# Reshaping a nanobody's interface with YedF

The target is the sulfurtransferase-like selenium metabolism protein YedF, from Bacillota.

Target sequence: MKKVIDARGLSCPQPVVLTKKALEGVEINEVLTIVDNLTALENVSRMVKTLQLESVVDEKEGEYYINIFKDEGLQGKDEKETLEGNTVILIGSNVLGSGDDKLGAALMKSFLYTLTQMEGEIKCAIFMNSGVLLTTAGSELIEHLQVLAEQGTEILSCGTCLDFYNVSNKLAVGTVTNMYTITEKLLHAGRVLSF

Starting nanobody, numbered sequentially rather than by an antibody scheme: QVQLQESGGGLVQAGGSLRLSCVASGRIDSSYTMVWFRQAPGKERKFVAAIYLGSPDYAESVKGRFTISRDNAKNTVHLQMNSLKPEDTAVYYCHSNNRYKPGSYWGKGTQVTVSS

Predicted starting complex, target first:
Amino acid sequence: MKKVIDARGLSCPQPVVLTKKALEGVEINEVLTIVDNLTALENVSRMVKTLQLESVVDEKEGEYYINIFKDEGLQGKDEKETLEGNTVILIGSNVLGSGDDKLGAALMKSFLYTLTQMEGEIKCAIFMNSGVLLTTAGSELIEHLQVLAEQGTEILSCGTCLDFYNVSNKLAVGTVTNMYTITEKLLHAGRVLSF
Amino acid sequence: QVQLQESGGGLVQAGGSLRLSCVASGRIDSSYTMVWFRQAPGKERKFVAAIYLGSPDYAESVKGRFTISRDNAKNTVHLQMNSLKPEDTAVYYCHSNNRYKPGSYWGKGTQVTVSS
């Protein structure tokens, strides 16, 4: 059964939420999601990739038609690695801990450097609020974060936060993300450490 | 994969000007943020200027003296440095980051020396 989700004009995270809910339908084997901007296309496509489903995207006059095919074949699913043993860190501030900000900045630098010495422990590091100041040019921590990325850690920065701090034009390590992806990463992590 | 090569460094007297260039070997498109950093002897690498989609940003110490610009057709980023001071002496590095997929790259640097 095919379901159509017209998500044009909807703000984040509605296109992804509606699409994911449609895919959870027991009798649904195909979903067409229609969006009108690149951000929504990226977010829906990322969710589809995370679910390991096939999709085909057609573009027409600035609108994107995402056809998603749900696999009904029963499979011994080895997709559980996202549920266990994977540590996600959430960095919600440019300083570590509450108190003196100079000490907090020094502690954050020491912490991230120390993480580079513990290769393979962190699957994803998410930067939100003032934490996005650490992933943008002007931060003393860019090279530490680049080492983490080279070791396989996914570095994600909240796009809304980058815009708020007027540093979106100097994101120097990692990629832009949104609240839907952040929430999904946190909910599916084996362990979350929040700072 | 992107490789970056800086050029245009050299020795200049205080008050003088230099123009640095950074040429990318791979395509850089609108998804890339281009940044200049500098590293003085014995110091950590510091932000100088960045540009994304034609929107520049500058460190406070260089505002009004330096201008970053980008030519995507030529895969080139420039840093026009005017009114140079001895404290601008450093190795200048070009840096690129892809906003939407993993990939950050550094150039090998070009020396700028500003004499009194």

Every structure and outcome here comes from computer prediction, not from measurement.

## The CDR3 loop

The first mutant carries Tyr100Glu, replacing a CDR3 tyrosine that rests against target Glu42. When it is introduced, predicted binding improves, and the mutant becomes the current lead. Glu100 only grazes target Thr175, but elsewhere the backbone of binder Pro56 gains a hydrogen bond to target Asn169, and binder His95 settles against target Ala172. The benefit may therefore be indirect.

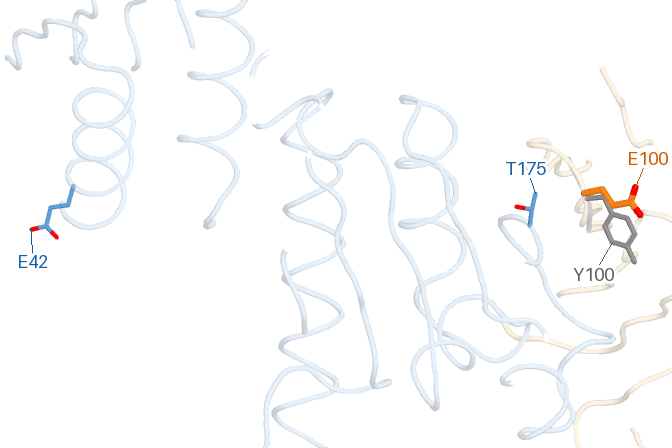
Tyr100Glu, with the old side chain in gray, the new one in orange, and target Glu42 and Thr175 in blue. Dashes in these pictures mark polar contacts in a single prediction; only those that persist from model to model count as bonds in the text.

Ser104Phe changes a CDR3 serine that touches target Gln146 and hydrogen-bonds to it through the backbone. Incorporating it boosts predicted affinity, so it joins Glu100 in the lead. The hydrogen bond is gone, but the ring lies against target Cys12, Gln146 and Glu150. Even polar side chains have nonpolar stems, and covering them probably repays the lost bond.

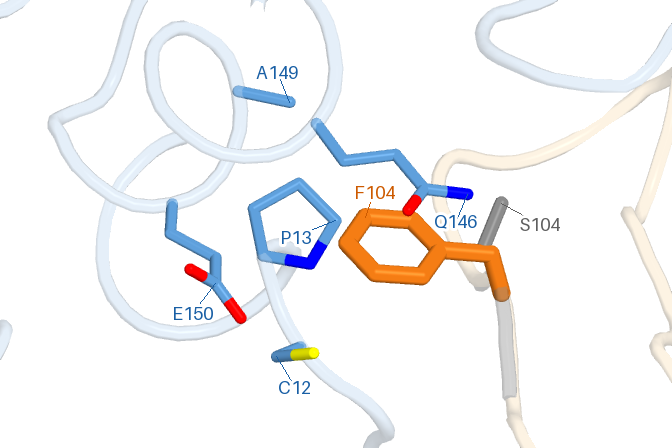
Ser104Phe near target Cys12, Gln146 and Glu150, with the old binder overlaid on the new pose.

## Around the target's Asn169 and Lys170

In CDR1, Thr33 sits against target Lys170. Introduce Thr33His and what you get is a steep decline in predicted binding. No reliable complex emerges, so there are no new contacts to read. The larger ring may not seat well among its present neighbours, and the lead keeps threonine.

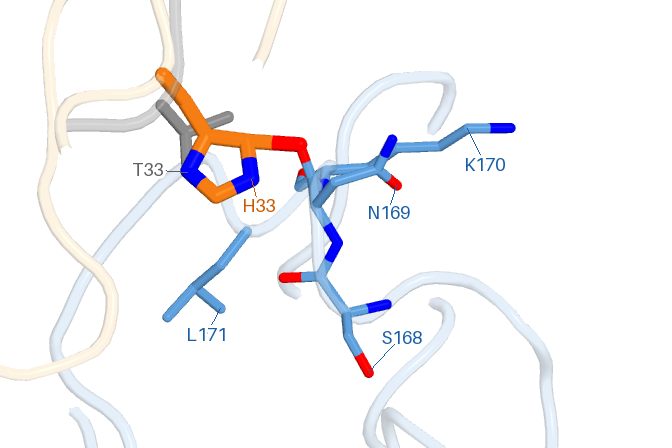
Thr33His beside target Ser168, Asn169, Lys170 and Leu171.

The next mutant combines Thr33Ile, Pro56Thr and Phe104Asn, at positions that contact target Lys170, Asn169 and the Cys12/Gln146/Glu150 patch, respectively. Modelled binding drops sharply. Ile33 reaches target Asn169, Lys170 and Leu171, Thr56 keeps the backbone bond, and Asn104 hydrogen-bonds to Gln146. However, the nanobody shifts, and binder Ser55 and His95 lose hydrogen bonds. The shift and the missing ring may both matter, though no single replacement can be blamed.

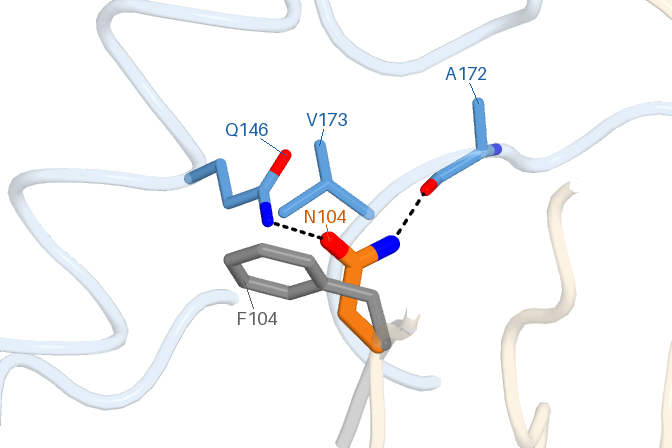
Phe104Asn near target Gln146, Ala172 and Val173, with the old binder overlaid on the new pose.

Asp57Glu lengthens the CDR2 residue that forms a salt bridge with target Lys170. It comes with Glu100Leu, at the fringe near target Thr175, and Phe104Leu, on the Gln146 patch. One would expect this mutant to bind far more weakly than the current lead. Its placement is uncertain. Keeping a charge need not preserve salt-bridge geometry, and leucine offers less flat surface than phenylalanine, so either could contribute.

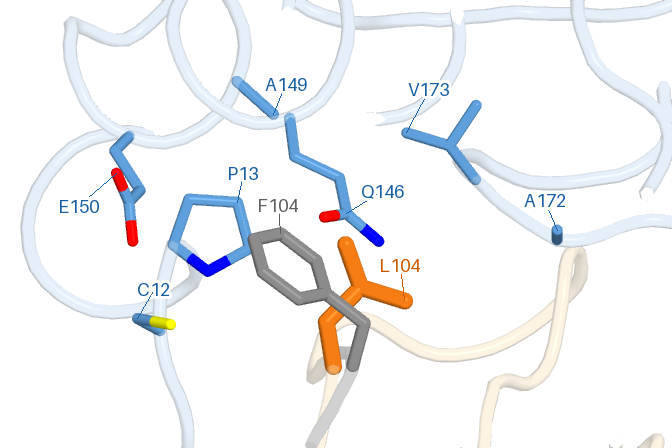
Phe104Leu overlaid on the lead's pose, near target Cys12, Gln146 and Glu150.

Ser55Arg, Asp57Ser and Phe104Ala alter the binder's hydrogen bonds to target Asn169, its salt bridge to Lys170 and its ring over Gln146. When they enter the lead together, predicted binding falls greatly, with no dependable pose. Removing a negative charge and adding a positive one near a lysine is plausibly unfavorable, as is trimming the ring to a methyl group.

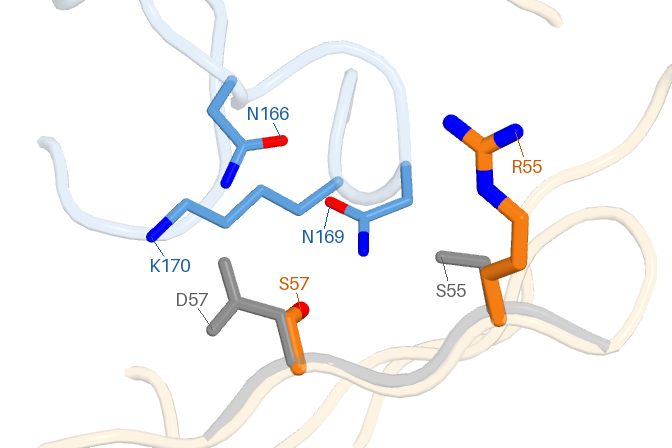
Asp57Ser and Ser55Arg overlaid on the lead's pose, near target Asn166, Asn169 and Lys170.

Tyr52Gly removes a CDR2 ring resting on target Asn169. Alongside it, Glu100Tyr and Gly103Ser change residues that only brush target Thr175 and Ser11–Pro13, respectively. Incorporating all three is predicted to reduce affinity severely. Gly52 hardly reaches Asn169, Tyr100 remains peripheral, and Ser103 finds no stable partner. Binder Ser55 and Pro56 also lose hydrogen bonds to Asn169, suggesting that a loosened CDR2 is part of the cost.

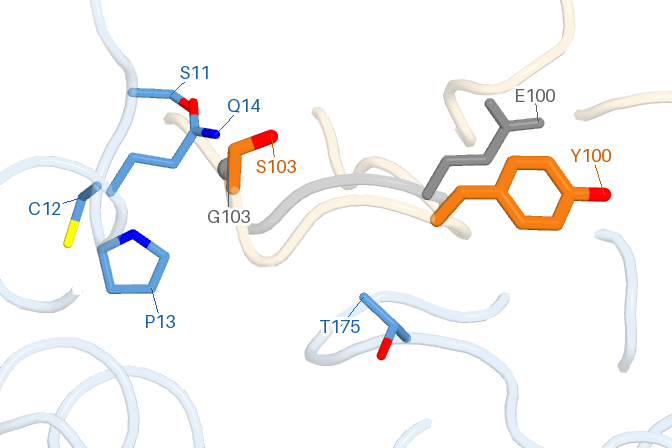
Glu100Tyr and Gly103Ser near target Ser11, Cys12, Pro13, Gln14 and Thr175.

Thr33 lies on target Lys170, Ser55 bonds to Asn169, and Lys101 skims Thr175. Introduce Thr33Tyr, Ser55Gly and Lys101Glu, and the result is a large decline in computed binding. The nanobody has no convincing placement. Added bulk, a lost hydroxyl and a reversed charge are all possible causes.

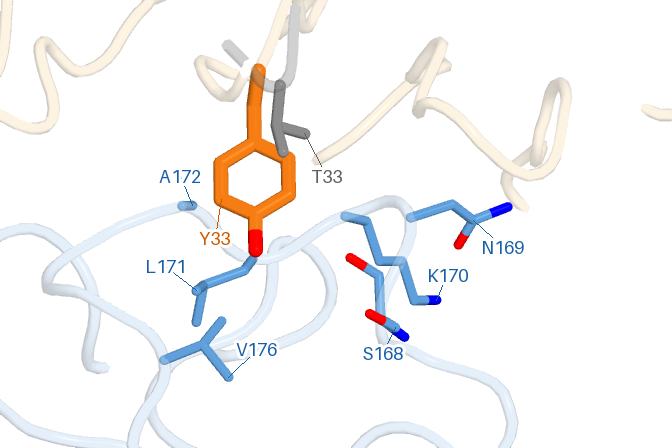
Thr33Tyr overlaid on the lead's pose, near target Asn169, Lys170 and Leu171.

## CDR3 between the target's Gly174 and Pro13

Asn97Gln extends a side chain that hydrogen-bonds to the backbone of target Leu171 and Gly174 and touches Ala172 and Val173. With this one replacement, modelled binding plummets and no pose can be trusted. The amide is retained, so length is the likely problem. A target's backbone has little freedom to adjust, and one extra methylene can carry an amide past its partners.

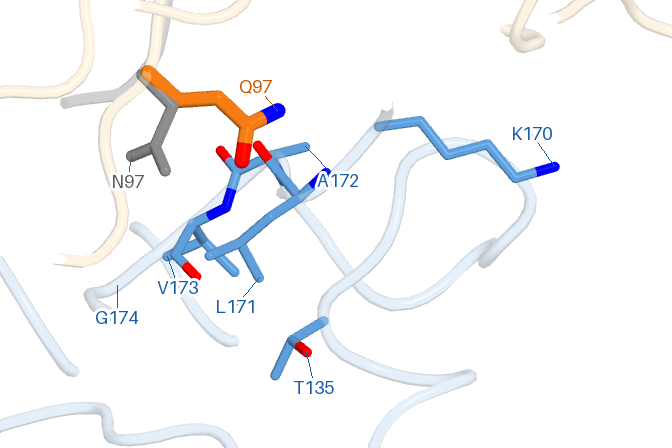
Asn97Gln overlaid on the lead's pose, near target Leu171, Ala172, Val173 and Gly174.

Next come Ile51Arg, Pro102Leu and Gly103Arg. Ile51 grazes target Asn169, and Gly103 grazes Ser11–Pro13, while Pro102 rests on Pro13 and makes a backbone hydrogen bond to Gln14. One would expect much weaker binding than the lead's. Without a credible complex the cause is unclear, although changing neighbouring proline and glycine residues could reshape CDR3.

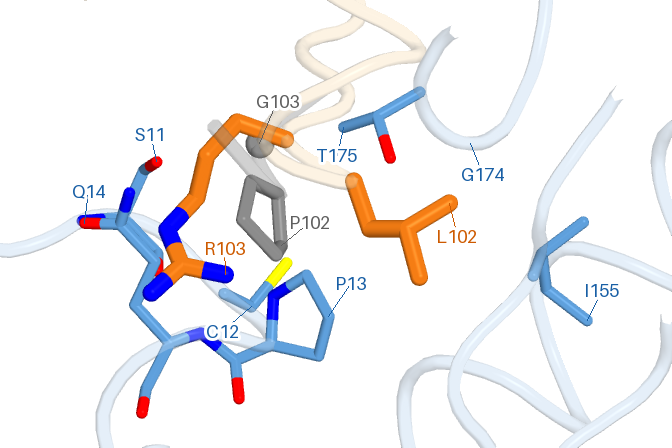
Pro102Leu and Gly103Arg overlaid on the lead's pose, near target Ser11, Cys12, Pro13 and Gln14.

Thr33Gln and Ala50Thr enlarge two residues touching target Lys170, while Asn98Tyr enlarges one that lightly meets Gly174 and Thr175. When these are introduced, predicted binding declines heavily. The pose is unresolved, leaving crowding around the target loop as only a guess.

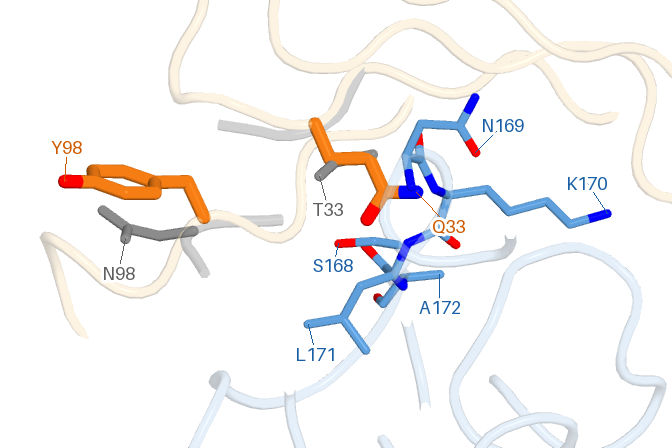
Thr33Gln and Asn98Tyr overlaid on the lead's pose, near target Ser168 through Ala172.

Pro102Leu now appears alone, at the contact with target Pro13 and Gln14. Incorporating it lowers predicted affinity, though less drastically than in the triple mutant. Leu102 keeps both contacts and adds target Val17, and binder Phe104 reaches Pro13. These gains do not explain the decline. Proline's rigidity may help hold the loop in shape, and the lead retains it.

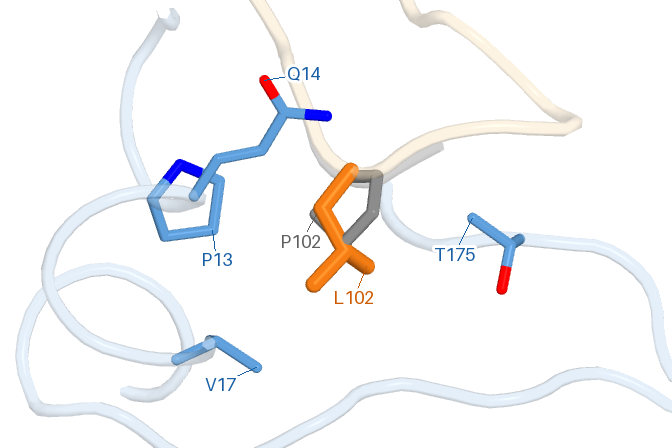
Pro102Leu beside target Pro13, Gln14, Val17 and Thr175.

Its neighbour Gly103 makes only glancing contact with target Ser11, Cys12 and Pro13. Introduce Gly103Leu and you get a major loss of predicted binding. Leucine finds no lasting partner, and the nanobody moves. New contacts appear, including a salt bridge from binder Arg45 to target Glu150, but binder Thr33 leaves Lys170 and binder Glu44 loses its salt bridge to Lys109. Glycine probably permits a turn or close approach that side chains hinder.

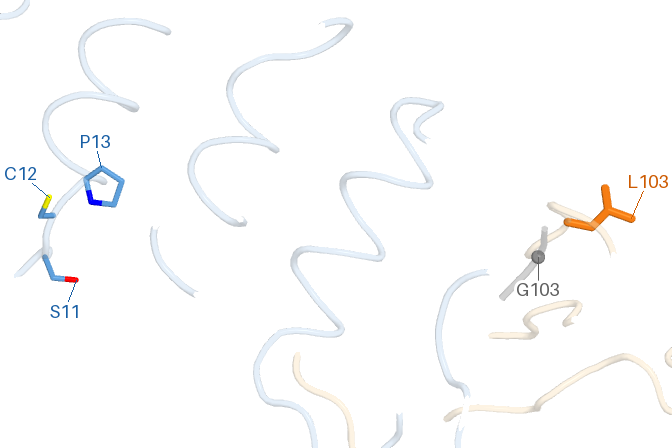
Gly103Leu beside target Ser11, Cys12 and Pro13.

Tyr52Met and Pro56Phe change two contacts with target Asn169. Their companion, Arg99Phe, replaces a residue that hydrogen-bonds to target Ser168 and pairs backbone to backbone with Val176. Modelled binding drops steeply, and no clear pose remains. Phenylalanine cannot supply arginine's side-chain hydrogen bonds, but the CDR2 changes could be equally responsible.

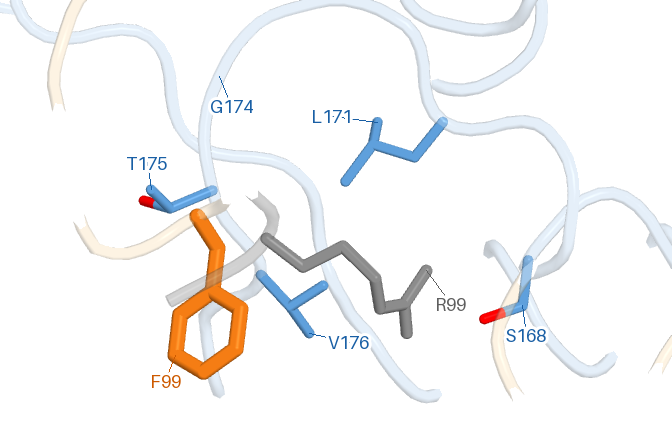
Arg99Phe overlaid on the lead's pose, near target Ser168, Thr175 and Val176.

Asn97Tyr, Pro102Tyr and Phe104Leu alter CDR3's contacts with target Leu171–Gly174, Pro13/Gln14 and the Gln146 patch. One would expect this mutant to bind far less tightly. Its position on the target is undetermined. Since even glutamine is poorly tolerated at 97, tyrosine there is a reasonable suspect, though it is not tested alone.

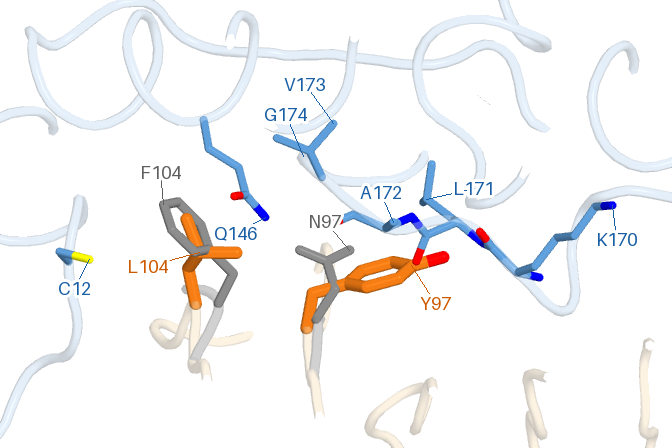
Asn97Tyr and Phe104Leu overlaid on the lead's pose, near target Gln146 and Leu171 through Gly174.

## Along the target's Ser168–Val176 stretch

Tyr52Leu replaces the ring lying against target Asn169. When it is introduced, predicted binding holds about steady, and the lead is unchanged. Leucine preserves the contact. Elsewhere, binder Asn97 gains contact with target Leu171, and binder Arg99 loses one hydrogen bond to Ser168. Position 52 apparently does not need an aromatic ring to cover Asn169.

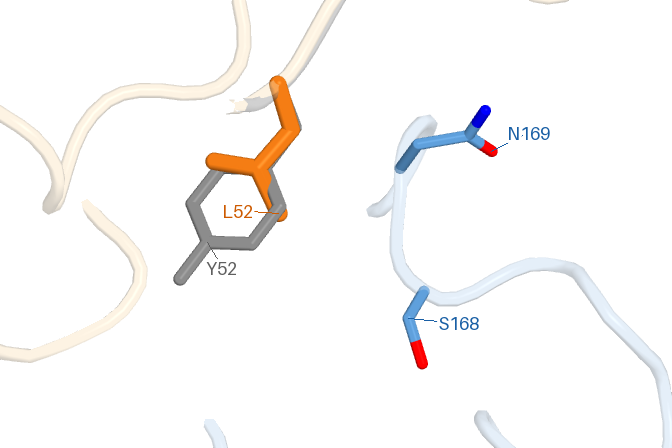
Tyr52Leu near target Ser168 and Asn169, with the old binder overlaid on the new pose.

Glu100Ile changes a residue that scarcely reaches target Thr175. Incorporating it leaves predicted affinity essentially unaltered, so Glu100 stays. Isoleucine is just as peripheral, although binder Pro102 now meets Thr175. The earlier gain at 100 thus seems to owe more to removing tyrosine than to adding negative charge.

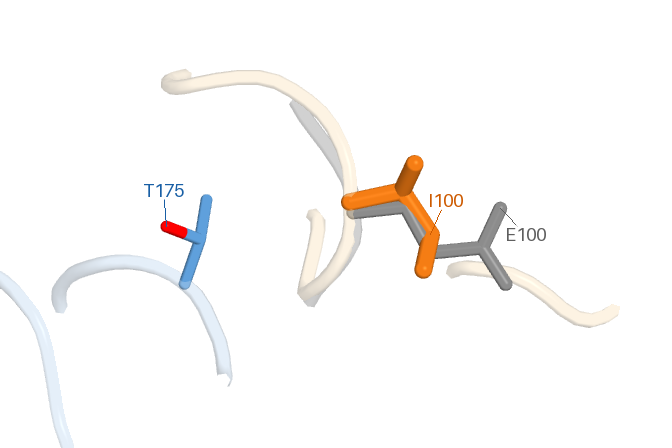
Glu100Ile beside target Thr175.

Another mutant combines Thr33His, Val35Phe and Gly54Ser. Thr33 rests on target Lys170, Val35 just reaches Ala137, and Gly54 has no consistent partner. Introduce these and you get an improvement in predicted binding, and all three pass into the lead.

His33 lies along target Asn169, Lys170 and Leu171, hydrogen-bonding to the backbone of Asn169 and Leu171. Phe35 spans target Ala137, Lys170, Leu171 and Ala172, while Ser54 remains without a steady contact. Binder Phe47 and His95 give up packing against Lys170 and Ala172, and Arg99 loses one bond to Ser168.

Thr33His alone is strongly unfavorable, so its effect depends on its companions. Phe35 may fill the adjoining space and support the histidine, but no mutant separates its role from that of Ser54.

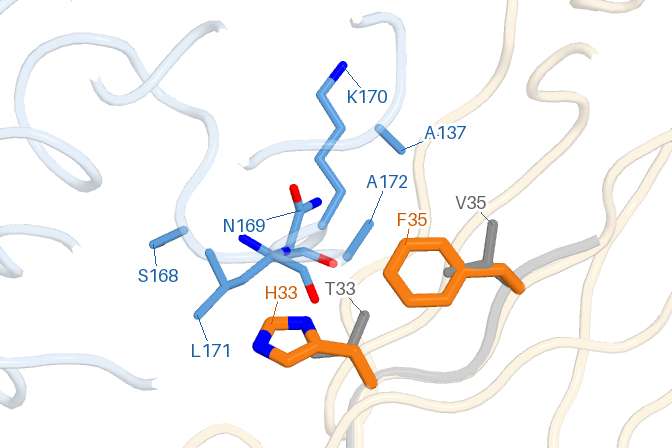
Thr33His and Val35Phe near target Ala137 and Asn169 through Ala172, with the old binder overlaid on the new pose.

## The whole interface

The best design carries Thr33His, Val35Phe, Gly54Ser, Tyr100Glu and Ser104Phe. It is predicted to bind far better than the starting nanobody, through a confidently modelled interface.

Final sequence: QVQLQESGGGLVQAGGSLRLSCVASGRIDSSYHMFWFRQAPGKERKFVAAIYLSSPDYAESVKGRFTISRDNAKNTVHLQMNSLKPEDTAVYYCHSNNREKPGFYWGKGTQVTVSS

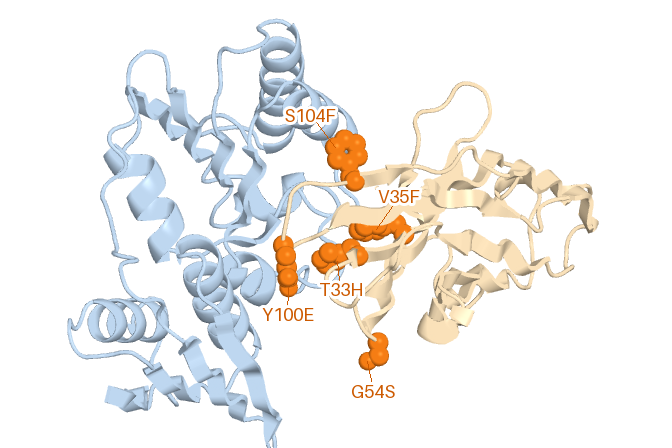
The final complex, with the target in pale blue, the binder in pale orange and the changed side chains as orange spheres.

The predictions favor a binder that grips the target's Ser168–Val176 stretch, largely through its backbone. Asn97 supplies a short amide for target Leu171 and Gly174, His95 bonds to Ala172, and Arg99 links Ser168 and Val176. His33 adds further backbone bonds, but is favored only in company with Phe35 and Ser54.

Target Asn169 is met by a bulky binder residue at 52, either tyrosine or leucine, and by hydrogen bonds from Ser55 and the Pro56 backbone. Target Lys170 pairs with the acidic Asp57 and lies against the small Ala50, although these two are never changed alone. The target helix bearing Gln146 and Glu150 favors an aromatic ring at binder position 104, while framework Trp106 bonds to Gln146 and Arg45 pairs with Glu143.

Position 100 accepts glutamate or isoleucine. The predictions argue against lengthening Asn97, putting leucine in place of Pro102 or Gly103, or introducing His33 by itself.